# Editing a minibinder against Halobacillus SirA

The surface covered by this binder was a mostly helical patch of SirA, the sporulation inhibitor of replication protein from Halobacillus. Aromatic and aliphatic side chains lay there among polar and charged ones, facing a helical minibinder of 66 residues.

Target sequence: MQFFIFSIKQEIVQLYYYKVEVMKRFFLEFVRNSKSVTYIKQFSYISELFPFKEWIEGCILEKNTSRKNIAFSFPFFDNDIFCGIMDNKNYCCLFQCDSLWQANKDVFQPLRTSSQSFFIIEKGGEHYGWISPLEGQCLLT

Starting binder: MINFAELLDNATREEFLRRVDESGLSFEQIAEQLTPEQRKRFIAMILILIAGNYTEEDLEYIDSLQ

Folding the sequences together gives this model.
Amino acid sequence: MQFFIFSIKQEIVQLYYYKVEVMKRFFLEFVRNSKSVTYIKQFSYISELFPFKEWIEGCILEKNTSRKNIAFSFPFFDNDIFCGIMDNKNYCCLFQCDSLWQANKDVFQPLRTSSQSFFIIEKGGEHYGWISPLEGQCLLT
Amino acid sequence: MINFAELLDNATREEFLRRVDESGLSFEQIAEQLTPEQRKRFIAMILILIAGNYTEEDLEYIDSLQ
């Protein structure tokens, strides 16, 4: 299975937390049209920096596994148009795993220990949704 | 110089998006001209309408952000 992880501005999360299908449709079109200046400008406007490289390195070291079946990469950076607009790879990443259970245990649940919100989507759009920080679940007000 | 705040209020959705595209500006630069309430509608338009597979419910949502 392959999943995109997108780091999203809190303002967008506040507006679209319950509009998951809007976010799914947008990101499916974005992935399919990743050389479109318009789609890249949309992604730039809604996305937020997150230290994916450092998080991935820490995640791998914490697991201390020599037999990794999870592979991370930074998509779109072979695209000159994308690099010209985004200028930083720390807005999203792509990972491969064996199962949804592994994705949840080894990636999605650990992401919730950060202070950032993410939108995740499987290639092909079968699985998707928000990953919210555990700290942000203080919604009693 | 295009006044995007006036254009957002007075033009059709299609005309607004056409002018945004023609401007060559970043969406951050356009949003700087907008009020907080107008930014909510702008965000909805760029997320929903540009993808082109929107529903009647989506259009009603966008129209509710005034």
């Amino acid at each position: 299975m392959q999943f995109f992880i997108f780091s999203i501005k809190q303002e967008i999360v506040q507006l679209y937390y319950y509009k998951v299908e809007v976010m799914k449709r947008f990101f499916l079109e974005f992935v399919r049209n990743s050389k479109s200046v318009t789609y890249i400008k949309q992604f730039s406007y809604i996305s937020e920096l997150f230290p994916f490289k450092e998080w991935i390195e820490g995640c791998i070291l914490e697991k201390n596994t020599s037999r990794k079946n999870i592979a991370f990469s930074f998509p779109f950076f072979d695209n000159d148009i994308f690099c010209g607009i985004m200028d930083n790879k720390n807005y999203c990443c792509l990972f491969q795993c064996d199962s949804l259970w592994q994705a949840n245990k080894d990636v999605f649940q650990p992401l919730r220990t950060s202070s950032q919100s993410f939108f995740i989507i499987e290639k092909g759009g079968e699985h998707y949704g928000w990953i919210s920080p555990l700290e942000g679940q203080c919604l009693l007000t | 110089m295009i006044n995007f705040a006036e254009l957002l209020d007075n033009a059709t959705r299609e005309e607004f998006l056409r002018r945004v595209d023609e401007s060559g500006l970043s969406f951050e630069q356009i949003a700087e001209q907008l009020t907080p309430e107008q930014r909510k509608r702008f965000i909805a338009m760029i997320l929903i309408l540009i993808a082109g597979n929107y529903t009647e419910e989506d259009l009603e949502y966008i129209d509710s952000l005034q």

Every judgment of binding here came from assessing predicted structures, so both the contacts and the outcomes were computed rather than measured.

In the starting model, the binder's third helix lay against target K41, Q42 and Y45. Its fourth helix ran across the patch, and its fifth reached target Y16, K19 and R25. Each candidate was made by editing the baseline, meaning the best binder up to that point.

## Candidate 1: I43→V and Y61→D

Together, I43→V and Y61→D lowered predicted affinity. In the fourth helix, valine kept the isoleucine's contacts with target I12, Y16 and Y45. In the fifth, binder Y61 had rested against target Y16 and K19, whereas aspartate made only a salt bridge to K19. Binder L47 also picked up target M23. An exposed ion pair may have been poor compensation for an aromatic ring, but this candidate alone could not separate the edits.

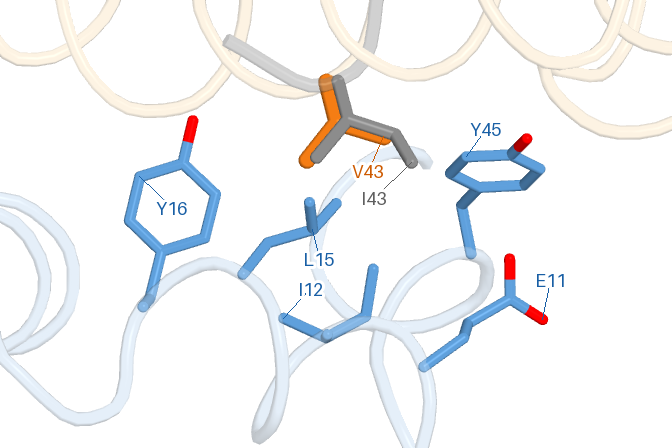
I43→V near target I12, Y16 and Y45, with the old side chain in gray, the new in orange and target residues in blue. Each close-up shows one of several predicted models, with close polar atoms joined by dashes; some don't hold up in repeat predictions, and the text doesn't count them.

## Candidate 2: A31→W

The A31→W variant was predicted to engage SirA far less strongly than the baseline did. Binder A31, in the third helix, had set its methyl group against target Y45. With tryptophan, the binder could not be placed reliably, which suggested too little room for a large ring system.

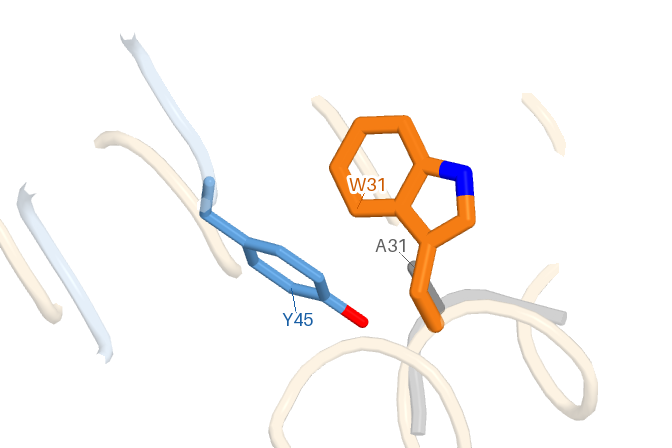
A31→W beside target Y45.

## Candidate 3: L47→Y

Variant L47→Y behaved as a severely compromised binder in the prediction. Binder L47, in the fourth helix, had nestled among target Y16, F26 and I46, and its replacement left no trustworthy model of the complex. Tyrosine is longer and flatter than leucine and ends in a hydroxyl, so both shape and polarity may have suited this hydrophobic pocket poorly.

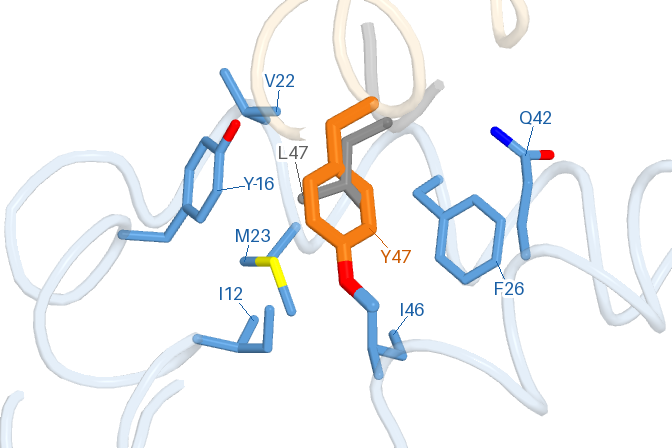
L47→Y among target Y16, M23, F26 and I46.

## Candidate 4: S26→T and I50→G

The pairing of S26→T with I50→G was computed to be highly unfavorable for binding. Binder S26, in a loop, had made no consistent contact, while I50, in the fourth helix, had touched target T38, Y39 and Q42. The variant's placement was uncertain. Glycine removes the side chain and tends to loosen helices, making it the likelier cause, although neither edit was tested alone.

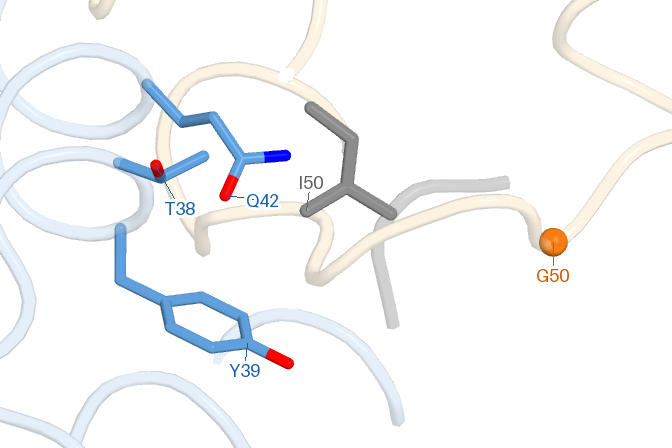
I50→G superimposed on the earlier design's pose, near target T38, Y39 and Q42.

## Candidate 5: A31→R

A31→R sharply reduced the binder's expected affinity. Alanine's close approach to target Y45 gave way to a complex too uncertain to interpret. Arginine and tryptophan differ greatly in chemistry but are both large, strengthening the inference that space was limited here.

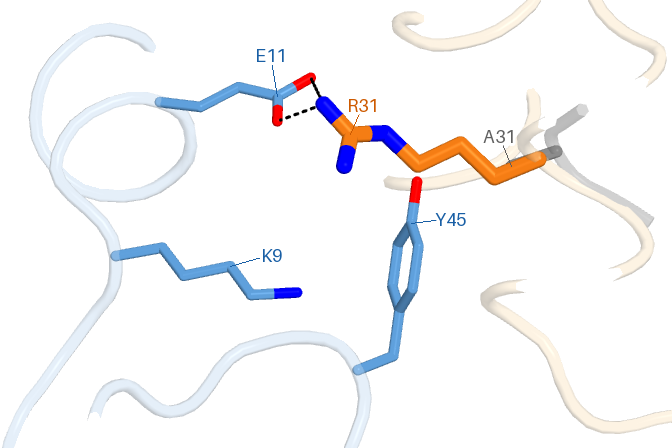
A31→R with target K9, E11 and Y45.

## Candidate 6: F27→V and L47→Y

With F27→V and L47→Y, the modelled binder held SirA much more weakly than the baseline did. Binder F27, in the third helix, had lain against target K41, Q42 and Y45, and L47 against target Y16, F26 and I46. No dependable arrangement emerged. Since L47→Y had been very damaging alone, the valine's share could not be read from this pair.

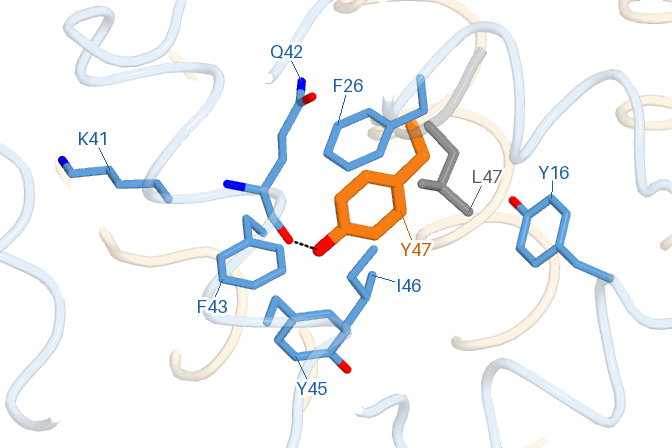
L47→Y with target Y16, F26, Q42, Y45 and I46.

## Candidate 7: K40→G and I43→W

The variant carrying K40→G and I43→W was predicted to be a far poorer binder. Both positions lay in the fourth helix, where K40 had touched target L15 and I43 had met target I12, Y16 and Y45. The new contacts could not be established. Glycine might have weakened the helix, tryptophan might have crowded the interface, or both.

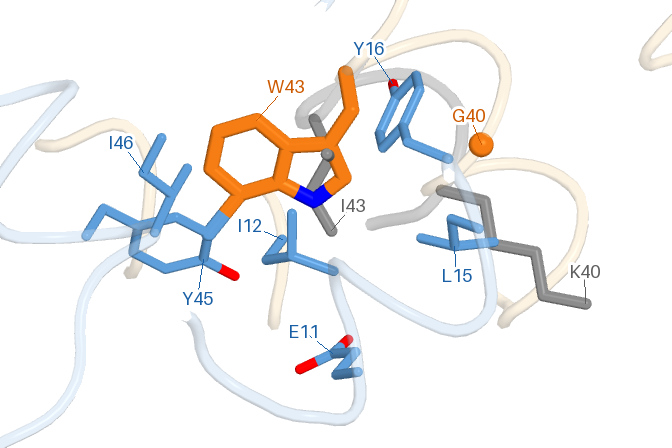
I43→W and K40→G near target I12, L15, Y16 and Y45.

## Candidate 8: L47→Q

L47→Q was unfavorable for predicted binding. Glutamine kept leucine's contacts with target Y16 and F26, exchanged target I46 for M23, and hydrogen-bonded to target Q42. Binder I50 and A51 also gained contacts with target F26 and R25, respectively. Burying an amide means stripping away its water, a cost these additions probably did not repay. The starting design remained the baseline.

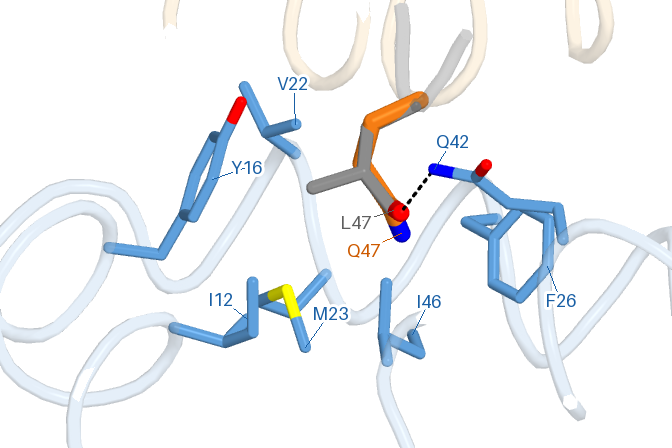
L47→Q among target Y16, M23, F26 and Q42.

## Candidate 9: I43→V

On its own, I43→V raised predicted affinity. Isoleucine had touched target I12, Y16 and Y45; valine retained Y45 and gained a backbone hydrogen bond with target Q42. Being one carbon smaller, it may have let the helix settle more comfortably. The result also pointed to Y61→D as the liability in the first candidate. V43 was carried forward in the new baseline.

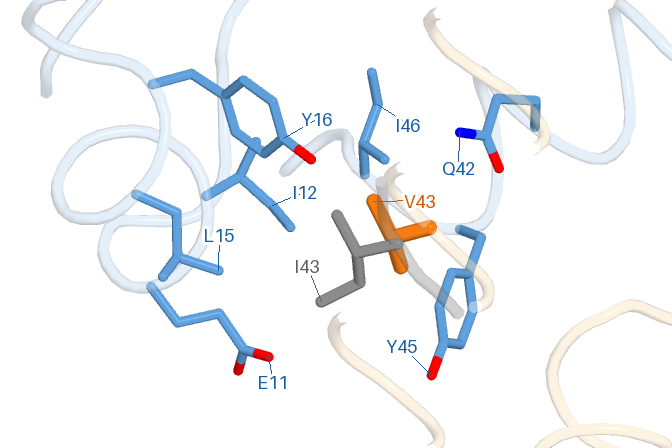
I43→V near target I12, Y16, Q42 and Y45.

## Candidate 10: L47→Q and D58→W

The variant with L47→Q and D58→W was expected to engage SirA far more weakly than the new baseline. In that baseline, binder L47 contacted target Y16, M23, F26 and Q42, while D58, in the fifth helix, formed a salt bridge with target R25. The variant could not be positioned with confidence. Removing the negative charge may have compounded glutamine's known cost, though D58→W was never tested alone.

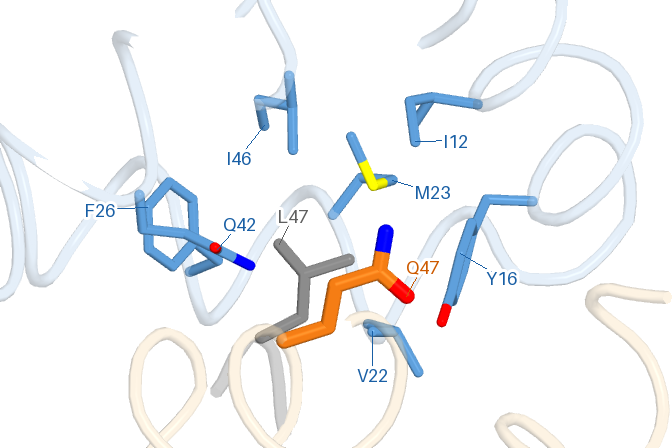
L47→Q overlaid on the earlier design's pose, among target Y16, M23, F26 and Q42.

## Candidate 11: F27→L and A31→S

Combining F27→L and A31→S gave a badly compromised binder in the model. Leucine kept phenylalanine's contacts with target Q42 and Y45 but lost K41. Serine stayed against target Y45, as alanine had, and added a hydrogen bond to it.

Elsewhere, binder V43, I46 and L47 gained packing, but hydrogen bonds disappeared between binder D21 and target T38, binder L25 and target K41, and binder V43 and target Q42. This suggested a shift in how the binder sat, which could not be assigned to either edit.

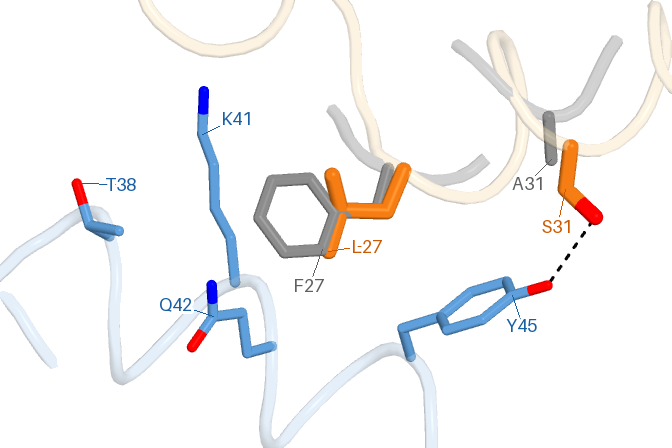
F27→L and A31→S with target T38, K41, Q42 and Y45.

## Candidate 12: F27→M

The computed effect of F27→M on binding was unfavorable. Methionine still reached target K41 and Y45, but target Q42 lost its contact with this position, its packing with binder L47 and its backbone hydrogen bond with binder V43. A new backbone hydrogen bond joined binder G24 to target K41. A flexible chain apparently could not replace the broad face of the ring.

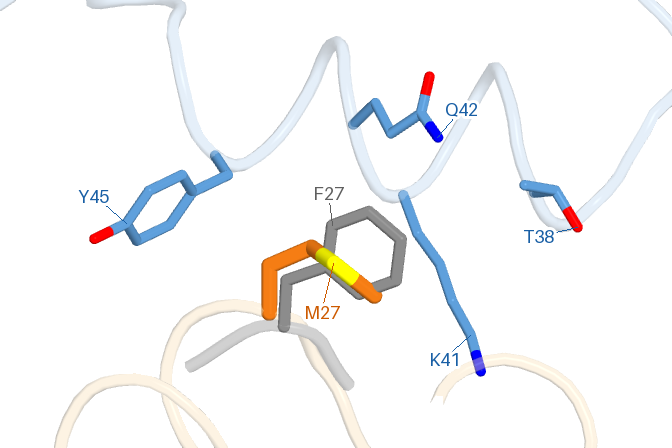
F27→M beside target T38, K41, Q42 and Y45.

## Candidate 13: Y54→K

Y54→K left predicted affinity about the same. Neither residue at this loop position made lasting contact with SirA, which probably explained the tolerance. Binder V43 gained target Y16, while binder A51 lost target E29. The edit was not kept.

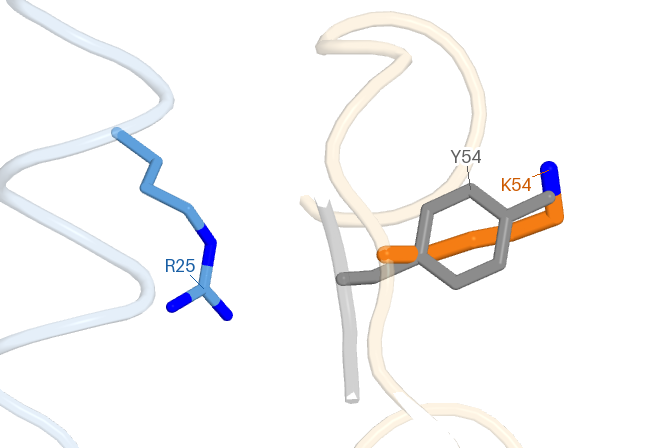
Y54→K with target R25.

## Candidate 14: R39→Y

The R39→Y variant was modelled as binding far less strongly than the baseline. Binder R39, in the fourth helix, had only grazed target Y45, yet tyrosine left the binding arrangement unresolved. So faint a contact did not explain so large a loss. Perhaps a rigid ring could not fit where a flexible chain had.

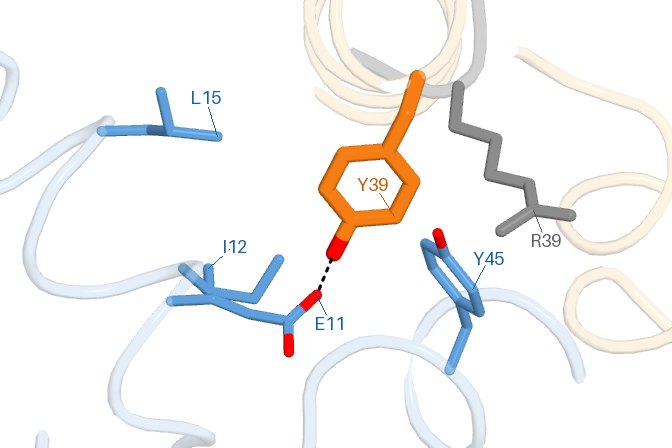
R39→Y near target E11, I12, L15 and Y45.

## Candidate 15: F27→V

Variant F27→V came out as a much weaker predicted binder. Like methionine, valine kept target K41 and Y45 and lost Q42, but the penalty was larger. Its short, branched side chain presumably filled less of the space left by the ring, and valine is also less suited to helices.

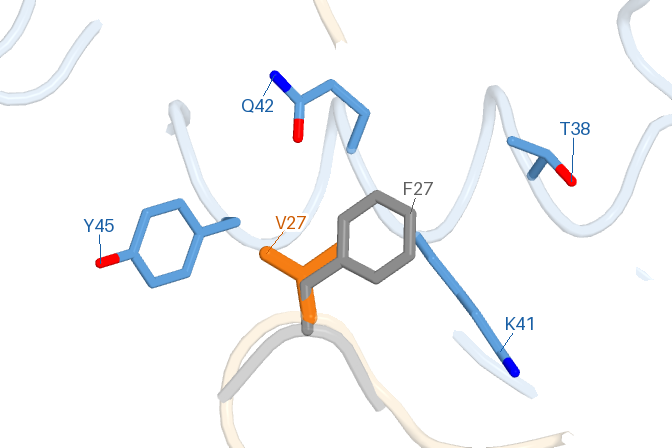
F27→V beside target T38, K41, Q42 and Y45.

## Candidate 16: F4→Y

F4→Y proved favorable for predicted binding. This position lay in the binder's first helix, and neither phenylalanine nor tyrosine made steady contact with SirA. The contacts therefore did not explain why an added hydroxyl helped. Y4 joined V43 in the baseline.

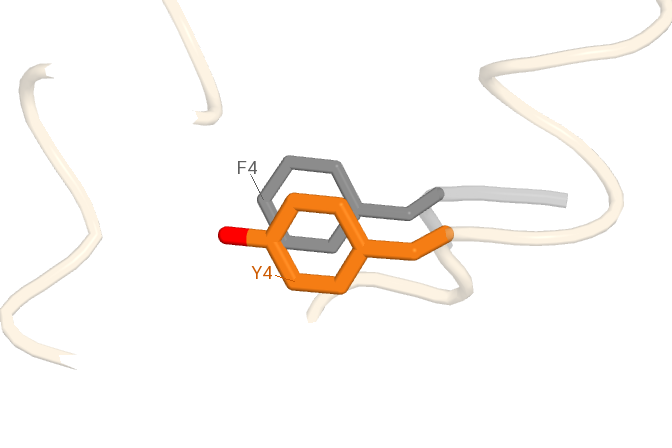
F4→Y, with no target residue close enough to be drawn.

## Candidate 17: A31→N and R39→M

Together, A31→N and R39→M greatly lowered expected affinity. Binder A31 had pressed against target Y45 and R39 had brushed it, but the variant yielded no reliable complex. Crowding by asparagine would have fitted the earlier results at position 31, although this pair alone could not establish that.

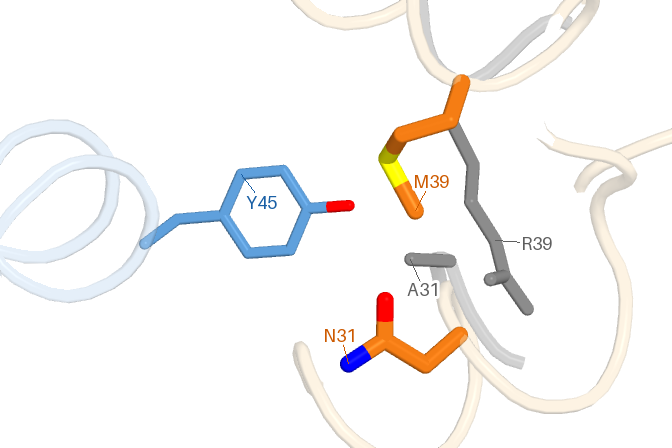
A31→N and R39→M placed on the earlier design's pose, beside target Y45.

## Candidate 18: Q29→E and R39→M

The variant with Q29→E and R39→M was predicted to engage SirA more strongly than the baseline did. Position 29, in the third helix, made no persistent contact before or after. Methionine packed against target Y45, which arginine had only skimmed. Binder I46 gained target T38, while binder F42 lost target Y45 and V43 lost target I12, a contact that varied between models.

A flexible, nonpolar chain against the tyrosine ring was a plausible source of the gain, but Q29→E might also have contributed. Both edits were kept, and the result made A31→N the likelier problem in the preceding candidate.

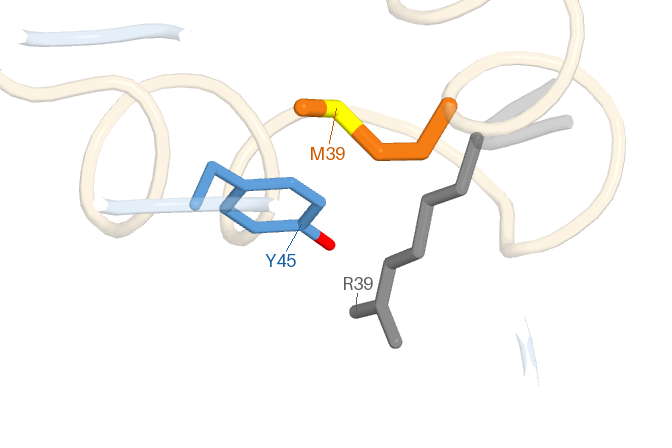
R39→M beside target Y45.

## The design with F4→Y, Q29→E, R39→M and I43→V

Candidate 18 was the best design overall. Its predicted binding was far better than that of the starting design, and its interface was modelled with confidence.

Final binder: MINYAELLDNATREEFLRRVDESGLSFEEIAEQLTPEQMKRFVAMILILIAGNYTEEDLEYIDSLQ

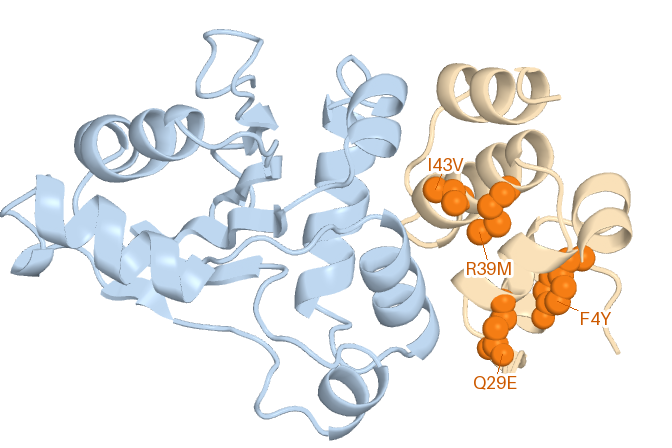
The final complex, with the target in pale blue, the binder in pale orange and side chains that differ from the start as orange spheres.

## What SirA wanted from a binder

The predictions favored a close, largely nonpolar fit around target Y45, supplied by binder F27, E28, A31, M39 and V43. Position 27 did best with phenylalanine, position 31 with tiny alanine, and position 43 with compact valine. Methionine was favored at 39, at least alongside E29. Away from the interface, tyrosine at binder position 4 helped for reasons that remained unclear.

Further along the fourth helix, the predictions favored leucine at 47, against target Y16, M23, F26 and Q42. The best model also kept binder I50 against target F26, T38 and Y39, binder D58 paired with target R25, and binder Y61 against target Y16 and K19, though those positions were tested only in paired edits.

The changes to avoid, according to these predictions, were bulk at 31, loss of the ring at 27, tyrosine at 39, and tyrosine or glutamine at 47. Candidates with glycine in the fourth helix also fared badly. Throughout, nonpolar side chains of fitting size appeared to matter more than an extra side-chain hydrogen bond.